An antibody Fv against a bacterial DNA alkylation repair enzyme

The binder covered a mostly helical surface of a bacterial DNA alkylation repair enzyme, where exposed phenylalanines and tryptophans lay among arginines, lysines and glutamates. Every structure and every effect on binding described here was computed by a structure prediction model, and none was measured.

Target sequence, possibly a single domain of the enzyme: MREWAERDDLWLRRSAIISQLRHRERTNTQLLEDVIVPNLGDREFFVRKAIGWALRQYARTNPAWVRDVVTRHTDSMSGLSRREALKHL

Starting Fv: VH: QVQLVQSGAEVKKPGSSVKVSCKASGGTFRSLIISWVRQAPGQGLEWMGGILPSLDYTNYAQKFQGRVTITADESTSTAYMELSSLRSEDTAVYYCARADTDDTNYTLRVWGKGTTVTVSS VL: QSVLTQPPSVSAAPGQKVTISCSGSSSNIGDFDVSWYQQLPGTAPKLLIYDDNKRESGIPDRFSGSKSGTSATLGITGLQTGDEADYYCGTEIEDSPFYIVFGGGTKLTVL

Co-folded model of the target and the binder:
């Protein structure tokens, strides 16, 4: 998934970002951040939505980590991604 | 504020096709997701499909897959919905409606007035 | 039939309160925001409530939305005869871009 997160095909990048949507406690948070960070500057709607979606879902398991990630990447994270990630927090 | 203006009513025969237009005005067309929602007489709302013009990306409800084609023309800020192989049960009002790419969801904030399509022999 | 279940009809006298339910699942209402639409007779739907509980601009505060688990509720207080309409809930489903699933609709009659 790390390799896919840096491909030219936005759908491969999206797939990498959401690859752990249902992992809950099994989420590899280093992998999750590693697939999100290369895409934070992407203006594509589906990529921005996917970042927000992945973080929103994981926030149901570990909200503190998600708040921390959003805070650490405030300058590079799009408004859409941040609003989505924090929607239920 | 974006407004959505739809083409006029149509009467069609079974087996033919209809193409309904939806012109967006008063905003930025690239930032819209244009959805098509139909409503048969006395029935509820049914999402048919939608398009993000900036990516020329479409998604269709499975029920309509293979019969519906949604397109957009950025130069005229117009989306189109074409439904083929028409049957009498396709008689309905067809709405276009929009969501914005800056929203966190696909909420349909603005609706066209609808286009009545009647399919009869 | 819709995966979102609404009562077919509700009624109450002018000035009273009604609630309209919308029941779904964890894959729709449980994970995604609910919107509510009003359709007055002979007109296009109009957005009332978005993000579960936020009123669209110009909507009176006697309209409210709430969500608990996989169920959403539209509340209308101070009923007026002009509130007679069909009301639809709507939400996303997982991994279906742009898609809105609508409830079957609820006809409100003000008696």
């Amino acid at each position: 998934m790390r390799e896919w997160a840096e491909r030219d095909d936005l759908w491969l990048r999206r797939s990498a970002i959401i690859s752990q949507l249902r992992h809950r406690e099994r989420t590899n948070t280093q992998l999750l951040e590693d697939v999100i960070v290369p895409n934070l500057g992407d203006r594509e709607f589906f990529v921005r939505k996917a970042i927000g979606w992945a973080l929103r879902q994981y926030a149901r398991t570990n909200p503190a980590w998600v708040r921390d990630v959003v805070t650490r990447h405030t300058d590079s994270m799009s408004g859409l991604s941040r609003r989505e990630a924090l929607k239920h927090l | 504020q974006v407004q959505l203006v739809q083409s006029g009513a149509e009467v069609k025969k079974p087996g033919s096709s209809v193409k309904v237009s939806c012109k967006a005005s008063g905003g930025t067309f690239r930032s819209l997701i244009i959805s098509w929602v139909r409503q048969a007489p006395g029935q509820g709302l049914e999402w048919m499909g939608g398009i993000l013009p900036s990516l020329d990306y479409t998604n269709y409800a499975q029920k309509f897959q293979g019969r519906v084609t949604i397109t957009a023309d950025e130069s005229t800020s117009t989306a189109y919905m074409e439904l083929s192989s028409l049957r009498s049960e396709d008689t309905a009002v067809y709405y276009c409606a929009r969501a914005d790419t800056d929203d966190t969801n696909y909420t349909l904030r603005v609706w066209g007035k609808g286009t009545t399509v009647t399919v009869s022999s | 039939q819709s995966v979102l279940t609404q009562p077919p009809s509700v009624s109450a006298a002018p000035g009273q309160k009604v609630t309209i339910s919308c029941s779904g699942s964890s894959s729709n209402i449980g994970d995604f925001d609910v919107s509510w639409y009003q359709q007055l007779p002979g007109t296009a739907p109009k957005l009332l409530i978005y993000d579960d509980n936020k009123r669209e601009s110009g909507i009176p505060d006697r309209f409210s939305g709430s969500k608990s688990g996989t169920s959403a509720t539209l509340g209308i207080t101070g009923l007026q005869t002009g509130d007679e309409a069909d009301y639809y809930c709507g939400t996303e489903i997982e991994d279906s871009p742009f898609y809105i699933v609508f409830g079957g609709g609820t006809k409100l009659t003000v008696l």

Numbering runs sequentially along each chain rather than following an antibody scheme. Binder residues are marked HC (heavy chain) or LC (light chain), and unmarked residues belong to the target. Each mutant was built on, and compared with, the best design so far, called the reference.

LC G30D scored level with the reference, the starting Fv, and was not kept. The glycine in CDR-L1 had only grazed R60, whereas the aspartate formed a salt bridge with it. An exposed ion pair may do little more than repay the cost of shedding water.

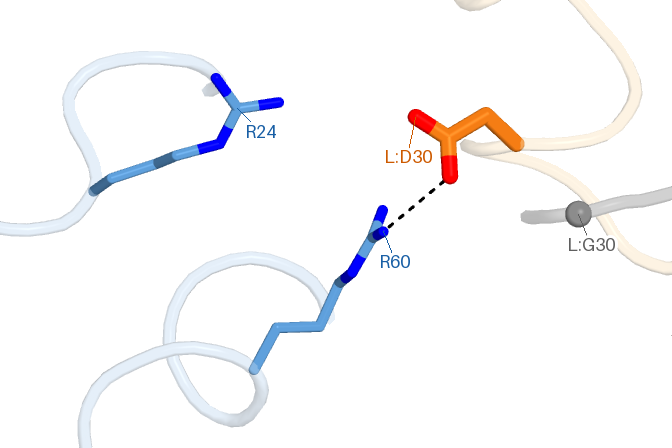
LC G30D near target R24 and R60, with the old residue in gray, the new one in orange and the target's residues in blue. In every panel, a dashed line is a polar contact in that particular model; the text follows the consensus of the predictions, so the two can differ.

HC N105S/LC D95L also left the predicted binding about the same and was set aside. In CDR-H3, the serine brushed K49 and K87 as the asparagine had. In CDR-L3, the leucine gave up the salt bridge to R14 and found no stable partner. That bridge seemed dispensable, although new contacts, including HC L52 against F46, may have compensated.

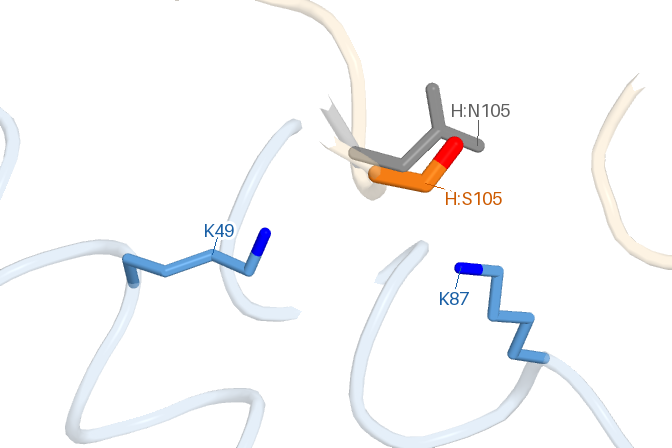
HC N105S beside target K49 and K87.

With LC D31F, the model's verdict was again unchanged, as was the reference. The aspartate in CDR-L1 had hydrogen-bonded to Q57 and paired with R60. The phenylalanine instead lay against R22 and Q57 and made a backbone hydrogen bond to R56, apparently an even trade of charge pairing for packing.

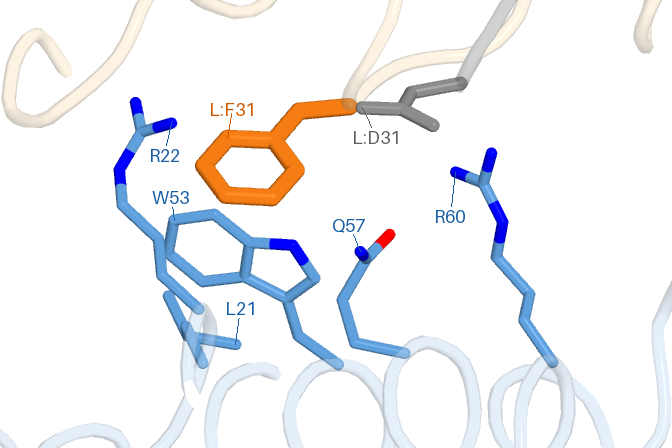
LC D31F among target L21, R22, W53, Q57 and R60.

LC F32W/P97Y scored below the reference and was dropped. LC F32 had lightly touched W53 and R56, and LC P97 had rested on F46, but the model could not place the mutant with confidence. Both replacements added bulk, and losing proline could have loosened CDR-L3. Either might have been responsible.

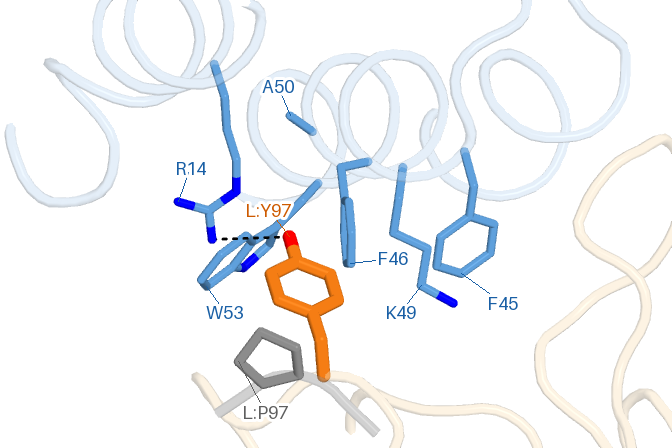
LC P97Y with target R14, F45, F46, K49, A50 and W53.

LC D31Q was less likely to bind, by the model, and was discarded. No reliable pose emerged to show what became of the aspartate's contacts with Q57 and R60. Loss of charge alone could not explain this, since phenylalanine had been tolerated. Perhaps glutamine offered neither the ion pair nor a ring's packing surface.

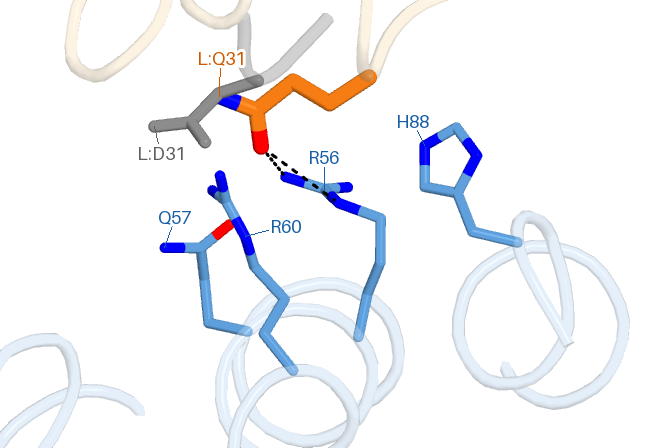
LC D31Q near target R56, Q57, R60 and H88.

HC Y106N scored below the reference too, and was not retained. The tyrosine in CDR-H3 had leaned on F45, while the asparagine mutant had no dependable pose. A small polar amide was probably a poor cover for an exposed phenyl ring.

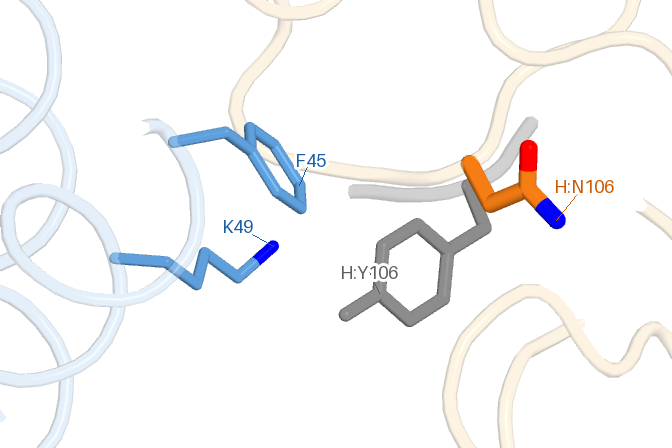
HC Y106N beside target F45 and K49.

HC D102K made binding less likely, by the model, so the aspartate stayed. It had joined CDR-H3 to the target through a salt bridge with R48 and a backbone hydrogen bond to R83. The mutant's placement was uncertain, but a positive charge near these arginines would plausibly have been repelled.

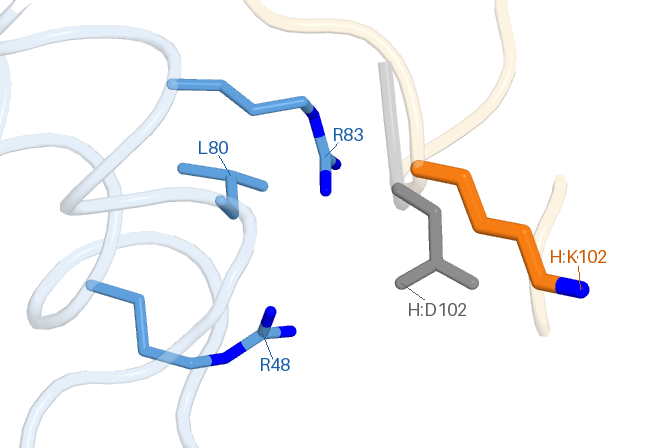
HC D102K near target R48, L80 and R83.

HC Y106F/LC D95E scored about even with the reference and did not replace it. The phenylalanine kept the packing on F45 and also reached K49. Set beside the asparagine result, this suggested that the ring mattered more than the hydroxyl. The glutamate, despite keeping the negative charge, lost the bridge to R14 and held no lasting contact.

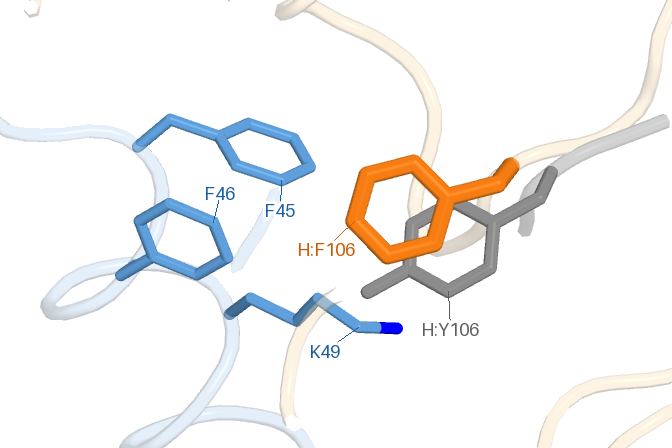
HC Y106F with target F45, F46 and K49.

For HC Y57W/LC G30I, the prediction hardly moved, and neither replacement was kept. Tryptophan in CDR-H2 lay against W11 and F46 just as tyrosine had, while isoleucine, like glycine, only skimmed R60. The aromatic patch appeared to accept a larger ring without rewarding it.

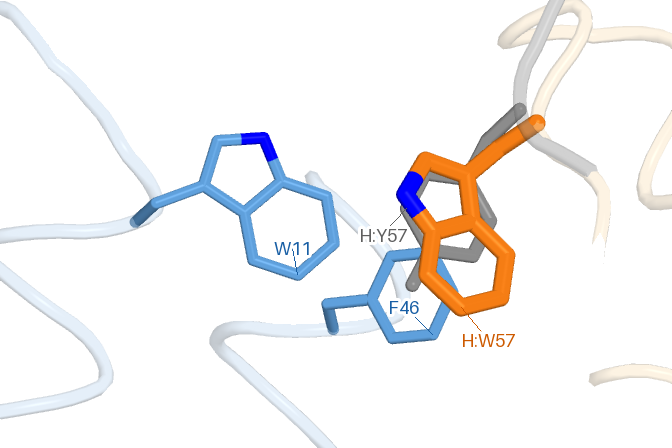
HC Y57W against target W11 and F46.

HC D102N was about as likely to bind as the reference, by the model, and was passed over. Asparagine lost the salt bridge to R48 but preserved the backbone hydrogen bond to R83. The trouble with lysine had therefore probably come from its positive charge or length, rather than from the missing bridge.

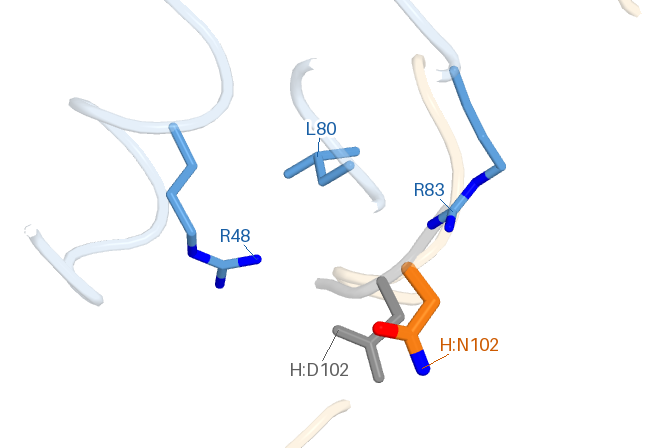
HC D102N near target R48, L80 and R83.

HC I33E scored below the reference and was rejected. The isoleucine in CDR-H1 had sat against F45, and with glutamate the model found no convincing arrangement. Burying a carboxylate against a phenyl ring would cost hydration without supplying a charged partner, a likely reason for the decline.

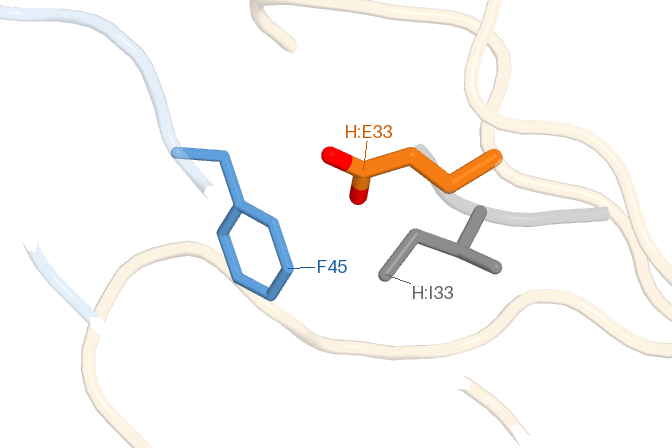
HC I33E beside target F45, with the mutant laid onto the earlier design's pose.

HC Y57I was less likely to bind, by the model, and the tyrosine was retained. The ring had spanned W11 and F46, whereas the isoleucine mutant could not be positioned reliably. Since tryptophan had been accepted, the site seemed to need a broad aromatic face, which a short branched side chain could not provide.

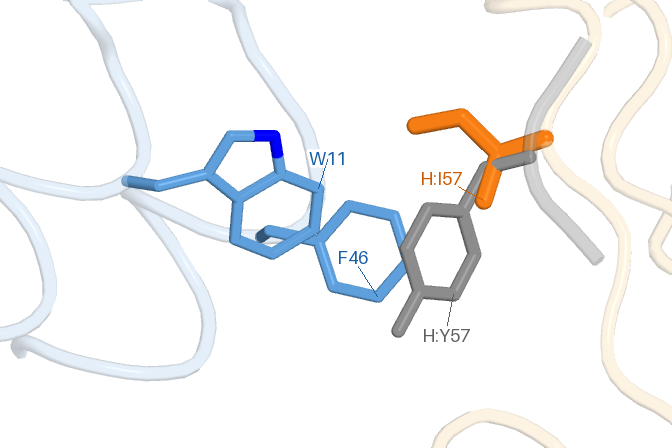
HC Y57I with target W11 and F46.

HC L55R/LC F32H scored above the reference and took its place. In CDR-H2, leucine had packed on F46. Arginine kept that contact and also lay along E44, forming a salt bridge with it, as suits a long aliphatic stem ending in a positive charge. In CDR-L1, histidine settled against W53, which phenylalanine had only grazed, perhaps because the smaller ring fitted more easily.

Elsewhere, HC L52 gained contact with F46 and HC Y106 with K49, while the bridges from HC D102 to R48 and LC D31 to R60 disappeared. Neither replacement was tested alone, so the credit belonged to the pair.

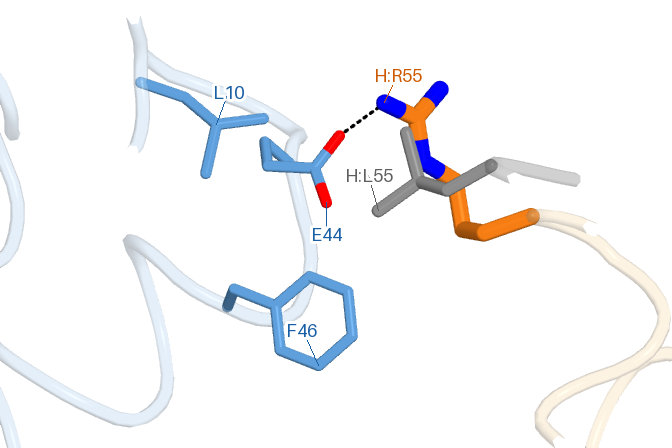
HC L55R near target L10, E44 and F46.

HC D102E scored on a par with this new reference and was not adopted. Glutamate made the same backbone hydrogen bond to R83 as aspartate. Such a bond depends little on the side chain, which fitted the tolerance of both glutamate and asparagine here.

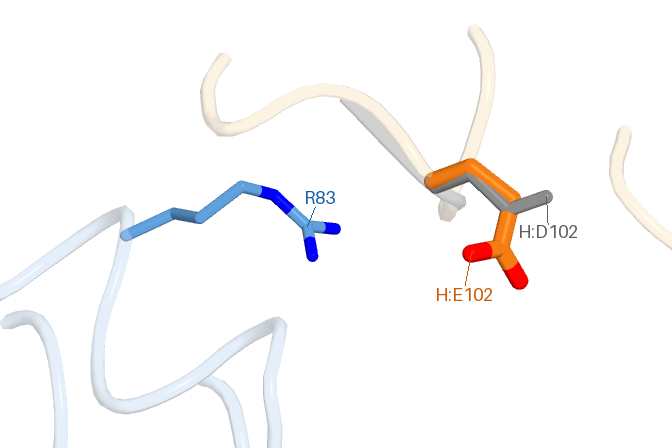
HC D102E beside target R83.

LC E94V fell below the reference in the model's scoring and was abandoned. This CDR-L3 glutamate had paired with R22 in the starting Fv, but by now it only brushed R22 and W53, as did the valine. The direct contacts thus did not explain the outcome. The effect may have been indirect, since LC D33 lost its salt bridge to R56 and LC D95 its backbone hydrogen bond to R14.

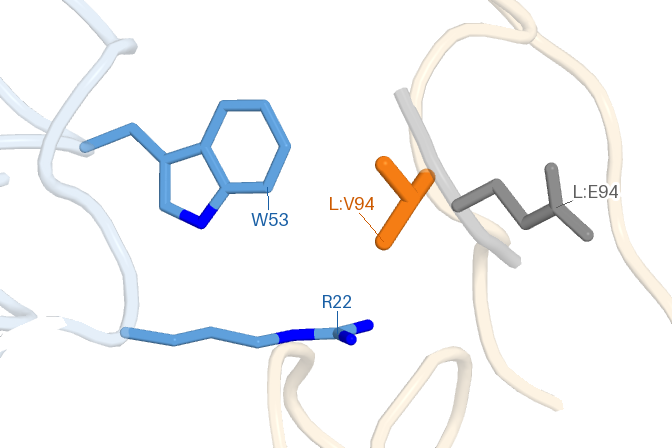
LC E94V near target R22 and W53.

LC F98L was more likely to bind, by the model, and became the reference. Leucine in CDR-L3 packed on F46 as phenylalanine had. Nearby in the sequence, LC E92 gained a salt bridge to K49, while HC T104 lost a backbone hydrogen bond to K87. The smaller side chain may have let the loop settle differently while still covering F46.

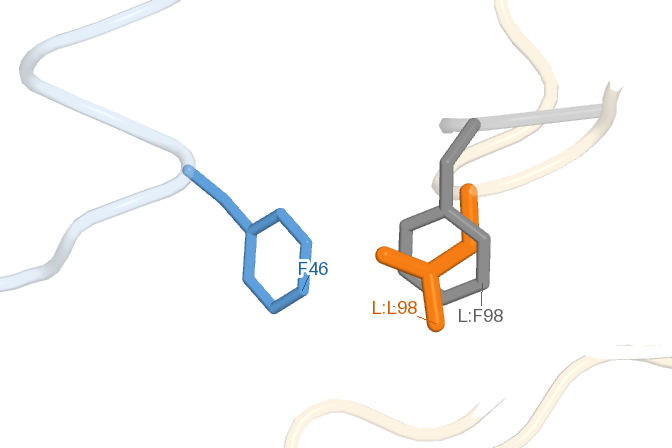
LC F98L against target F46.

The best design overall carried HC L55R and LC F32H/F98L. It scored far above the starting Fv, although its predicted interface was only moderately confident.

Final Fv: VH: QVQLVQSGAEVKKPGSSVKVSCKASGGTFRSLIISWVRQAPGQGLEWMGGILPSRDYTNYAQKFQGRVTITADESTSTAYMELSSLRSEDTAVYYCARADTDDTNYTLRVWGKGTTVTVSS VL: QSVLTQPPSVSAAPGQKVTISCSGSSSNIGDHDVSWYQQLPGTAPKLLIYDDNKRESGIPDRFSGSKSGTSATLGITGLQTGDEADYYCGTEIEDSPLYIVFGGGTKLTVL

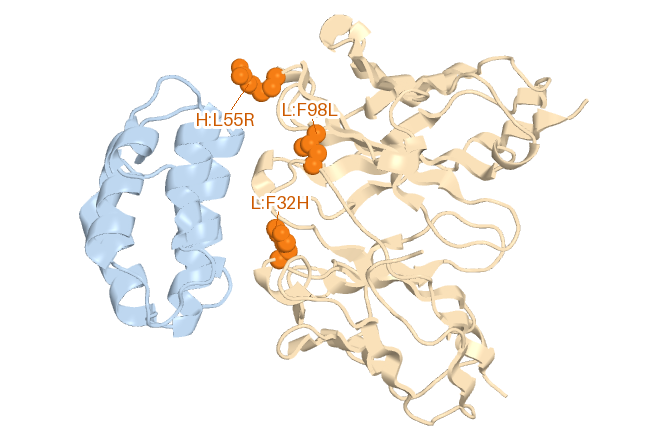
The whole final complex, with the target in pale blue, the binder in pale orange and the side chains that differ from the start as orange spheres.

Taken together, the predictions favored nonpolar cover for the target's F45, F46 and W11. Against F45, that meant isoleucine at HC 33 and an aromatic ring at HC 106, supported by HC L52 and HC T101. Across W11 and F46, it meant tyrosine or tryptophan at HC 57, with LC P97 alongside. At LC 98, leucine was preferred to phenylalanine.

Around this patch, the predictions favored arginine at HC 55, facing E44, together with histidine at LC 32, against W53. In the best design, acidic light-chain residues met the basic surface: LC D31 with R22, LC D33 with R56 and K87, LC D51 with K87, and LC E92 with K49. HC T104 hydrogen-bonded to K49, E84 and K87. Individual ion pairs were often expendable, however, and LC 30 and LC 95 tolerated varied side chains, while HC 102 accepted aspartate, glutamate or asparagine.

The changes to avoid, by the model, were a charged or small polar side chain against F45, loss of the ring at HC 57, lysine at HC 102, glutamine at LC 31, valine at LC 94, and larger aromatics at LC 32 and LC 97 together.